# Design review: a nanobody against a bacterial acyl carrier protein

The target was the acyl carrier protein from a Rhodospirillaceae bacterium; proteins of this family carry growing acyl chains during fatty acid synthesis. The sequence modeled may be one domain of a longer protein.

Target sequence: MTPTETISVMSLKKLTDLFRETFEDESLVLRPDLTARDVEKWDSFNHISLVIGIETIFDITLTTKEISAMGNVGDLIACLQGKDIDIAWGKDRF

The site lay mostly on helices. Its greasy part comprised Leu18, Phe45, Ile48, Ile52 and Ile57. Among and around these sat Thr22, Ser44, Asn46, Ser49, Gly53 and Thr56, with acidic Glu21 and, in a loop, Asp43.

The binder was a nanobody, a single antibody domain that reaches its target mainly through three loops, CDR1 to CDR3. Residues are numbered sequentially along each chain.

Starting design: QVQLQESGGGLVQAGGSLRLSCAASGQTSSIPLVGWFRQAPGKEREFVALIIRKGDSTYYADSVQGRFTISRDNAETTVYLQMNSLKPEDTAVYYCAAETFSLGGNFRQKLYWGQGTQVTVSS

This is the structural model for those sequences.
Amino acid sequence: MTPTETISVMSLKKLTDLFRETFEDESLVLRPDLTARDVEKWDSFNHISLVIGIETIFDITLTTKEISAMGNVGDLIACLQGKDIDIAWGKDRF
Amino acid sequence: QVQLQESGGGLVQAGGSLRLSCAASGQTSSIPLVGWFRQAPGKEREFVALIIRKGDSTYYADSVQGRFTISRDNAETTVYLQMNSLKPEDTAVYYCAAETFSLGGNFRQKLYWGQGTQVTVSS
Repeated sequence: MTPTETISVMSLKKLTDLFRETFEDESLVLRPDLTARDVEKWDSFNHISLVIGIETIFDITLTTKEISAMGNVGDLIACLQGKDIDIAWGKDRF
Repeated sequence: QVQLQESGGGLVQAGGSLRLSCAASGQTSSIPLVGWFRQAPGKEREFVALIIRKGDSTYYADSVQGRFTISRDNAETTVYLQMNSLKPEDTAVYYCAAETFSLGGNFRQKLYWGQGTQVTVSS
């Protein structure tokens, strides 16, 4: 495992842990098509808490326009990649 | 450490107004997110309003949009909820909540709650 692959795996784990803590769901698994409708506790407070948490763990700023354009977690990952965050969906390993 | 104390609750007739206050105390840490929640008897606690320290952005539940206004004082230690055009359905215990974030080694979210203040709206 290269250093770049290790960072990408850890970034996805950080994001997953943030989602689980924010929504109080230890079983939550991120997927590209995951939306707020798929998460029962995704209310306005937890939405903003999540955004602030993302800005904090990745040391970035998310604009209101960027946040409004996101329809799912796939869009979120793409937005983070556009800010030079080393994050990617893992390879399928079953 | 953050302590929150709500005040301003009471009995009011429908159509009336109340202003709730949430006073925060503690060490020197900033509080990036403060919100109000409410819980009516037999119901789950629900979101009412929030204010973000950065830019003073505010957000409201649909049920209170246009009637309630969240704000904070210049010292950033007290957050207010101005409640206008109150309805019997607004009867609940109102809770202030504050969320802090830290990266001291590992990322941590910490959510602090006040004790609550009763709001009763009679017809």

In the starting model, Leu33 (CDR1), Leu50 (CDR2), Leu111 (CDR3) and framework residues Phe37 and Phe47 surrounded the target's Phe45. Ile52 and Tyr59 of CDR2 touched the target's Ile48. In CDR3, Glu99 hydrogen-bonded to the target's Ser49, Gln109 met its Glu21 and Thr22, and Phe101, Leu103 and Phe107 covered the area around Gly53, Thr56 and Ile57.

Structures and binding effects alike were computed from models, and none has been tested at the bench. Each mutant was built on the reference, meaning the best design so far, and replaced it only if its predicted binding was better.

1. The first mutant put valine in place of Leu33 in CDR1. It was predicted to bind far more weakly, and the starting design stayed the reference. Leu33 had rested against the target's Phe45, Ser49 and Ile52. The valine mutant gave no reliable placement on the target, so its own contacts could not be read. Valine is also nonpolar but smaller, and may have filled this greasy spot less well.

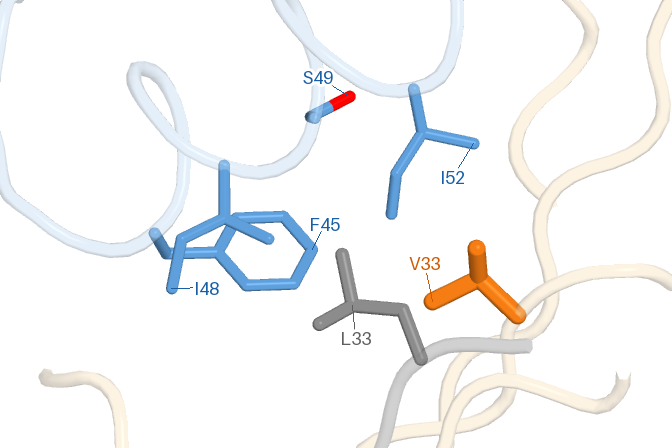
Valine in place of Leu33, with the old side chain in gray, the new one in orange, and the target's Phe45, Ile48, Ser49 and Ile52 in blue. Only one of the repeated predictions is pictured each time, with dashes for its possible hydrogen bonds; the discussion ignores those that don't recur across predictions.

2. The next mutant carried arginine in place of Glu99 in CDR3. It was expected to be a far stronger binder and became the reference. Glu99 had made a hydrogen bond to the target's Ser49. Arg99 kept a bond to that serine, added one to Asn46, and lay against Phe45 and Ser49. Nearby, Leu33 exchanged the target's Ile52 for Ile48, and Leu50 gained Ser44. A likely reason is that arginine's long side chain, with several hydrogen-bonding groups, could serve more of these neighbors at once.

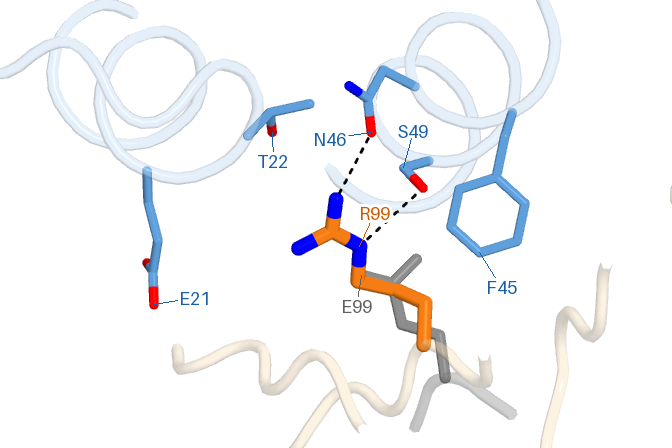
Arginine in place of Glu99, near the target's Glu21, Thr22, Phe45, Asn46 and Ser49.

3. This mutant combined three swaps: glutamine in place of Gly35 in CDR1, and tryptophan in place of Phe107 and serine in place of Arg108 in CDR3. It was strongly disfavored by the calculation, and the reference was kept. Gly35 had only grazed the target's Phe45, Phe107 had covered Leu18, Gly53, Thr56 and Ile57, and Arg108 had no lasting contact. The model did not settle into a trustworthy position, so the loss could not be assigned to any one swap.

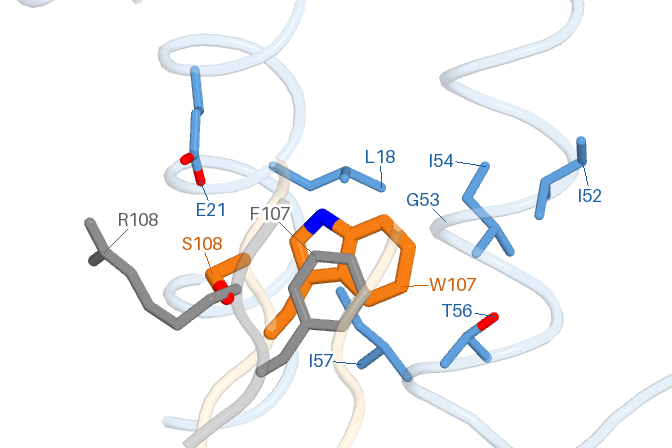
Tryptophan in place of Phe107 and serine in place of Arg108, laid onto the earlier design's pose, near the target's Leu18, Glu21, Ile52, Gly53, Ile54, Thr56 and Ile57.

4. Here tyrosine stood in place of Leu111, near the end of CDR3. Predicted binding was greatly reduced, and the reference did not change. Leu111 had pressed on the target's Phe45; with tyrosine, no dependable arrangement of the complex emerged. Tyrosine is bulkier than leucine and carries a polar hydroxyl, either of which may have been unwelcome in this greasy cluster.

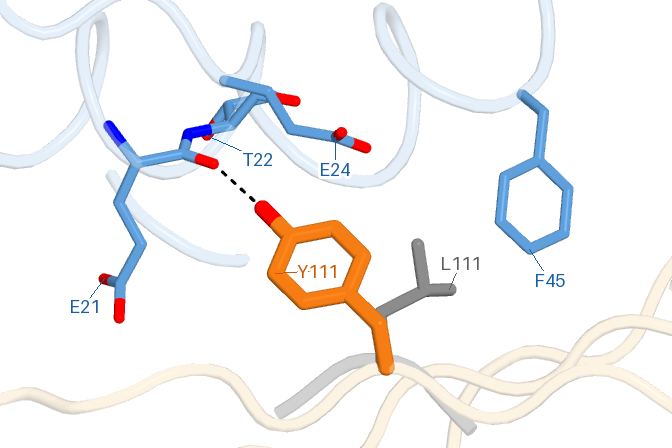
Tyrosine in place of Leu111, near the target's Glu21, Thr22, Glu24 and Phe45.

5. This mutant had valine in place of Gln109 in CDR3. It was predicted to bind more tightly and became the new reference. Gln109 had touched the target's Glu21 and hydrogen-bonded to Thr22. Val109 still touched Glu21, now also hydrogen-bonding to it through its own backbone. Around it, Arg108 formed a salt bridge with Glu21, and the Arg99 side chain gained a hydrogen bond to the backbone of Thr22. Some contacts were given up: Leu50 with Ser44, Phe101 with Ser49, and Phe107 with Gly53. The gain may owe more to the neighboring arginines than to valine's own side chain.

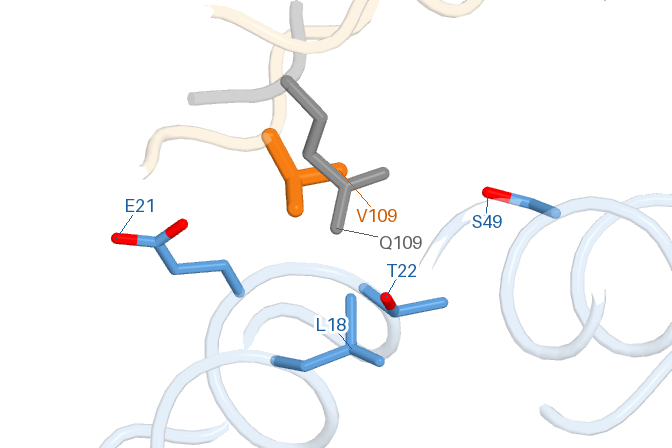
Valine in place of Gln109, near the target's Leu18, Glu21, Thr22 and Ser49.

6. Threonine was then placed at Val34 in CDR1. Predicted binding was essentially unchanged, so the swap was not carried forward. Both side chains only grazed the target's Phe45. They are similar in size, and the added hydroxyl found no partner on the target, which fits the neutral result.

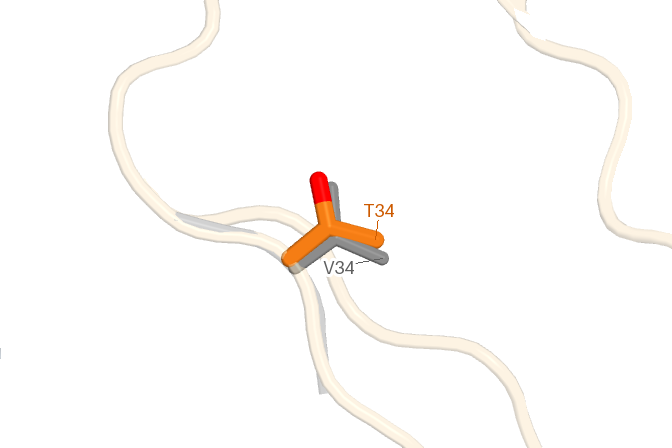
Threonine in place of Val34, with no target residue close enough to be drawn.

7. In CDR2, arginine took the place of Lys54. The calculation saw no real difference, and the reference stayed as it was. Neither side chain held a steady contact with the target. Both are long and positively charged, so little change would be expected from such a swap away from the interface.

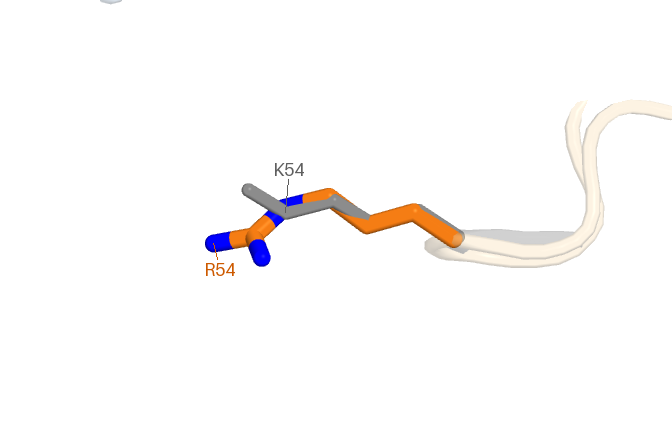
Arginine in place of Lys54, with no target residue close enough to be drawn.

8. The following mutant had threonine in place of Arg99 in CDR3. It was expected to be a much weaker binder, and the reference was retained. Arg99 had hydrogen-bonded to the target's Asn46, Ser49 and the backbone of Thr22 while lying against Phe45 and Ser49. Thr99 kept only a slight touch on Phe45 and Ser49. The short threonine probably could not reach the partners that arginine had served.

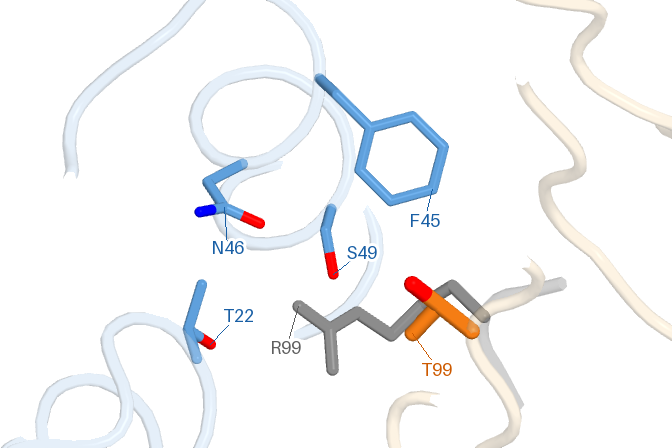
Threonine in place of Arg99, near the target's Thr22, Phe45, Asn46 and Ser49.

9. Three swaps came together in this mutant: phenylalanine in place of Leu33, leucine in place of Phe107, and glutamine in place of Arg108. It was predicted to bind far more weakly and was set aside. Phe33 touched the same target residues as Leu33 had (Phe45, Ile48, Ser49 and Ile52), and Leu107 still met Leu18 and Ile57. Gln108, however, held no steady contact, and being uncharged it could not replace arginine's salt bridge with Glu21. The backbone hydrogen bond from Val109 to Glu21 also disappeared, while Pro32 and Leu103 gained minor packing. The lost salt bridge is a plausible contributor, but the swaps were not separated.

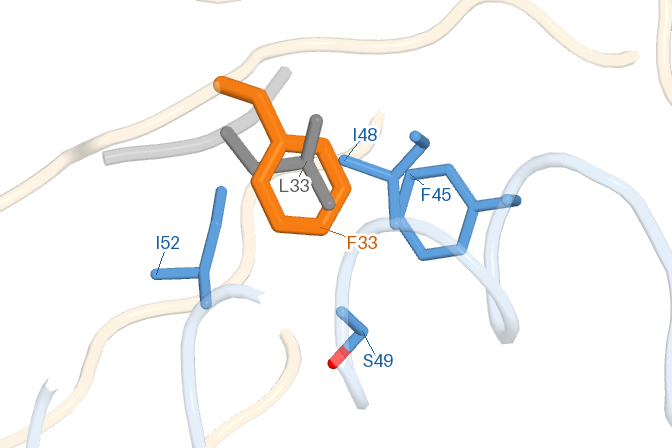
Phenylalanine in place of Leu33, near the target's Phe45, Ile48, Ser49 and Ile52.

10. This mutant joined aspartate in place of Leu33, methionine in place of Phe101, and glutamate in place of Val109. It was heavily disfavored by the calculation, leaving the reference in place. Leu33 had sat on the target's greasy patch, Phe101 on Ile52 and Gly53, and Val109 against Glu21. No believable pose came out for the mutant. Two of the swaps introduced negative charge, one at a greasy contact and one beside the target's acidic Glu21, and both would be expected to hurt, though their shares are unknown.

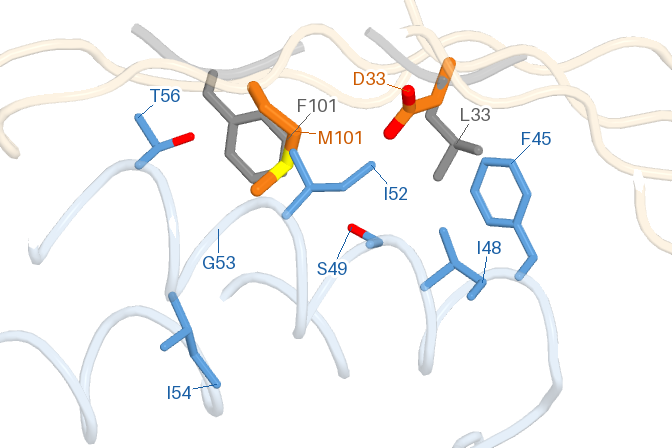
Aspartate in place of Leu33 and methionine in place of Phe101, laid onto the earlier design's pose, near the target's Phe45, Ile48, Ser49, Ile52, Gly53, Ile54 and Thr56.

11. Valine in place of Pro32, threonine in place of Val34 and alanine in place of Gly104 were made together. Predicted binding was improved, and all three swaps passed into the new reference. Pro32 had just brushed the target's Ile52, and Val32 made no steady contact; Thr34 grazed Phe45 as before, and position 104 stayed clear of the target. The one recorded gain was Arg108 packing on Glu21 in addition to its salt bridge. Threonine at position 34 had been neutral alone, but the other two swaps were never isolated, and the contacts do not really explain the improvement.

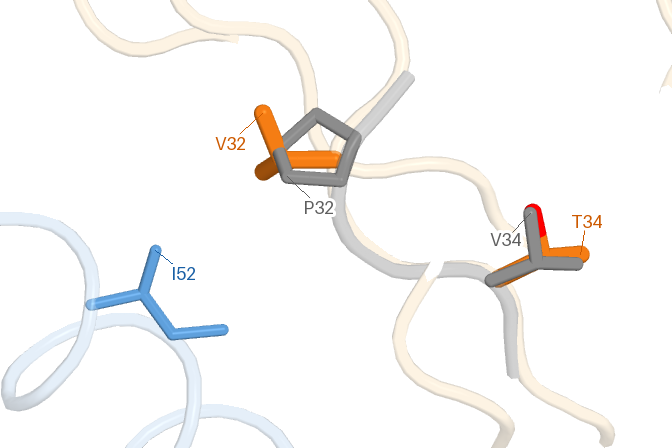
Valine in place of Pro32 and threonine in place of Val34, near the target's Ile52.

12. The next mutant placed aspartate at Arg99, aspartate at Phe107 and valine at Arg108, all in CDR3. It was expected to be a far weaker binder, and the reference held. The swaps removed the side chains that had bonded to Thr22, Asn46 and Ser49, covered Thr56 and Ile57, and paired with Glu21. No usable pose resulted. Replacing two positive charges near an acidic residue, one of them with a negative charge, probably contributed, but the three effects cannot be divided.

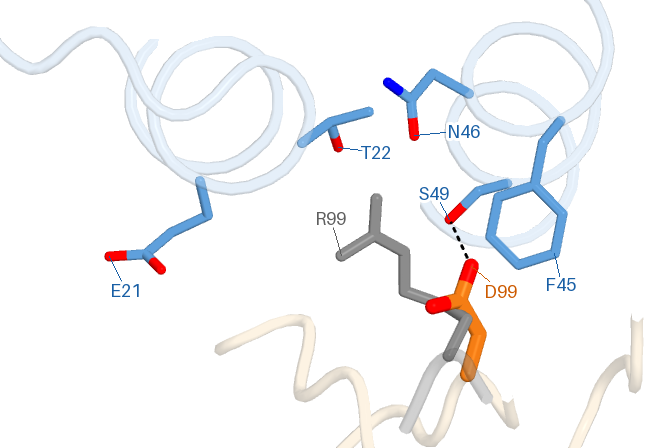
Aspartate in place of Arg99, near the target's Glu21, Thr22, Phe45, Asn46 and Ser49.

13. Leucine was tried in place of Gly35 in CDR1. It was predicted to bind far more weakly, so glycine was kept. Leu35 did pack against the target's Phe45, which Gly35 had only grazed. In exchange, Phe47 lost its contacts with Ser44 and Phe45, and Leu50 lost Phe45. Small gains by Val32 on Ile52 and Phe107 on Leu18 did not make up for this. The larger side chain probably crowded out its neighbors.

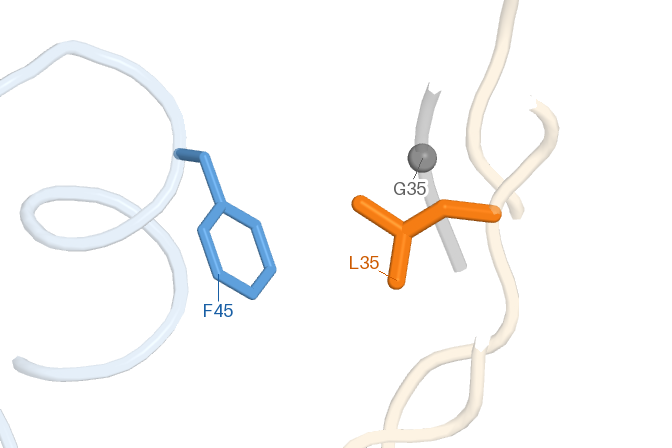
Leucine in place of Gly35, near the target's Phe45.

14. Glutamine was then tested alone in place of Gly35. Predicted binding fell sharply, and the reference was unchanged. The complex could not be placed with any assurance, so the new contacts are unknown. Like leucine, glutamine is far larger than glycine, and lack of room is again the likeliest reason. This swap alone was enough for a large predicted loss, so it could have accounted for much of the earlier triple mutant's failure.

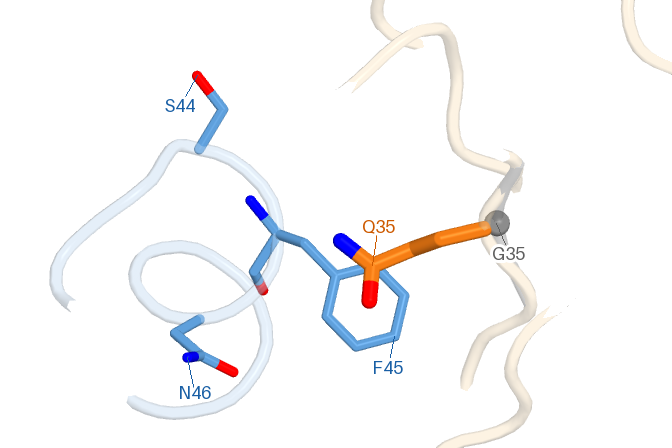
Glutamine in place of Gly35, laid onto the earlier design's pose, near the target's Ser44, Phe45 and Asn46.

15. This mutant had leucine in place of Val109 in CDR3. It was predicted to bind more weakly, and valine was retained. Leu109 kept the backbone hydrogen bond to Glu21 but packed on Leu18 and Thr22 instead of on Glu21. Phe101 moved from Ile52 to Thr56 and Ile57, Phe107 lost Thr56, and Arg108 lost its packing on Glu21. Leucine's extra bulk may have disturbed an arrangement that the smaller valine allowed.

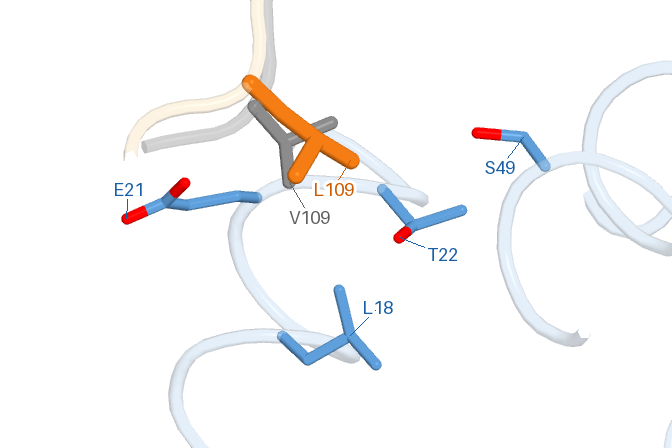
Leucine in place of Val109, near the target's Leu18, Glu21, Thr22 and Ser49.

16. Tyrosine replaced Ala97, at the start of CDR3. The calculation strongly disfavored it, and alanine stayed. Ala97 had made only glancing contact with the target's Phe45, and the mutant yielded no pose worth interpreting. A large aromatic ring in place of a methyl group probably had too little space.

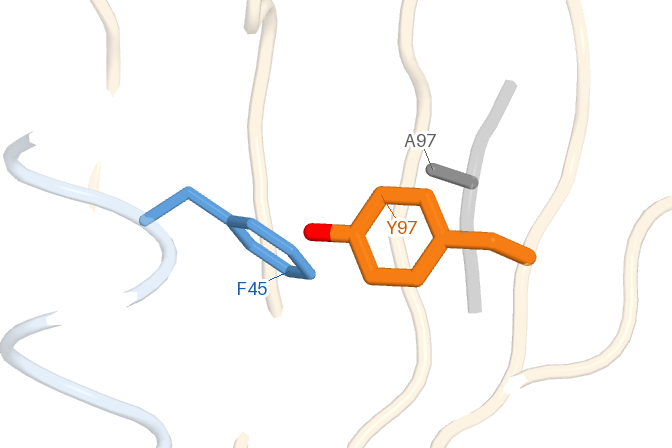
Tyrosine in place of Ala97, near the target's Phe45.

17. Three CDR2 swaps were combined: arginine in place of Leu50, methionine in place of Ile52, and glycine in place of Tyr59. The mutant was expected to bind more weakly and was not adopted. Arg50 still lay on the target's Phe45 and Ile48, and Met52 on Ile48 and Ile52. Gly59, having no side chain, lost Tyr59's contact with Ile48, and Arg108 lost its packing on Glu21. The missing tyrosine may have mattered, but no single swap can be blamed.

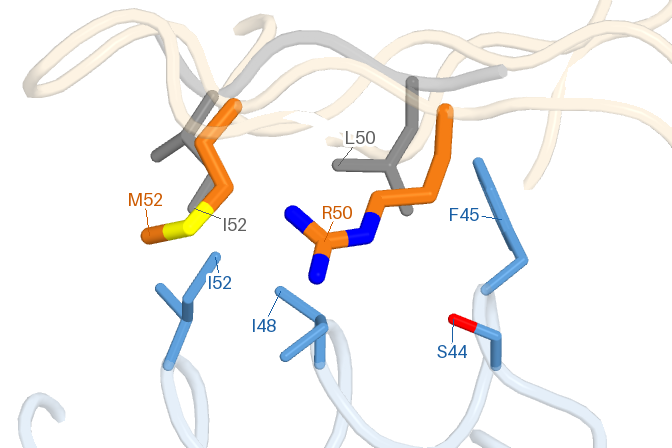
Arginine in place of Leu50 and methionine in place of Ile52, near the target's Ser44, Phe45, Ile48 and Ile52.

18. Methionine was placed at Leu50 in CDR2. Predicted binding was about the same, and leucine was kept. Met50 held the target's Phe45 and Ile48 and added Ser44, while Arg108 lost its packing on Glu21. Both side chains are nonpolar and of similar size, which fits the even result.

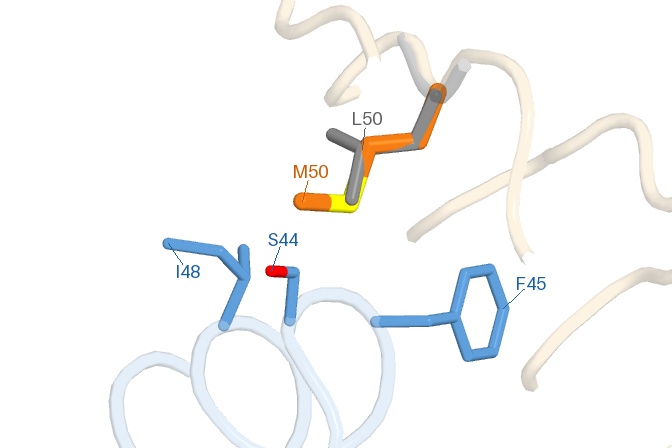
Methionine in place of Leu50, near the target's Ser44, Phe45 and Ile48.

The best design overall was therefore the mutant that added Val32, Thr34 and Ala104 to the earlier Arg99 and Val109. It was predicted to bind far more tightly than the starting design.

Final design: QVQLQESGGGLVQAGGSLRLSCAASGQTSSIVLTGWFRQAPGKEREFVALIIRKGDSTYYADSVQGRFTISRDNAETTVYLQMNSLKPEDTAVYYCAARTFSLAGNFRVKLYWGQGTQVTVSS

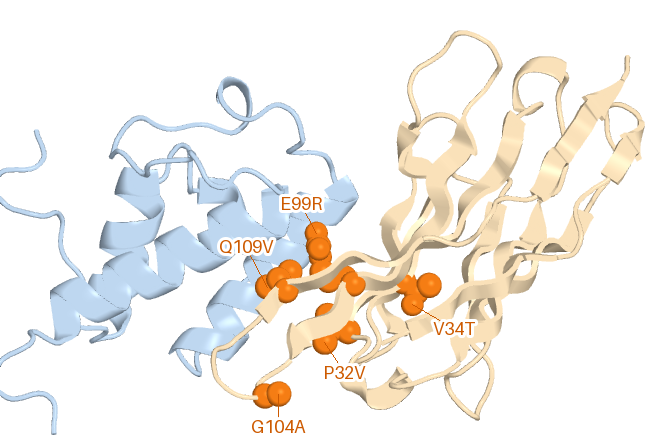
The whole final complex, with the target in pale blue, the binder in pale orange, and the side chains that differ from the start as orange spheres.

What this target wants, as far as the predictions go, is a greasy surface around its Phe45 and Ile48, joined to a positively charged, hydrogen-bonding edge. Position 99 carried the clearest lesson: arginine was favored over both glutamate and threonine, apparently because it could engage Thr22, Asn46 and Ser49 while lying on Phe45. Arginine at 108 is worth keeping for its salt bridge with Glu21, though it was replaced only alongside other residues.

At 109 the predictions favored valine over glutamine or leucine. Leucine was favored at 33 over valine, and at 111 over tyrosine; at 50, leucine and methionine were equivalent. Phe107 and Tyr59 made useful-looking contacts, but were changed only in combinations, so their individual worth remains uncertain.

Small residues also mattered. Glycine at 35 and alanine at 97 sat close to Phe45, and every larger side chain tried there was predicted to be costly. Positions 34 and 54 tolerated similar replacements and offered little to gain. Valine at 32 and alanine at 104 came with an improvement, but only together and with threonine at 34. The main things to avoid are bulk at 35 and 97, loss of the arginine at 99, and, more tentatively, negative charge facing the greasy patch or Glu21.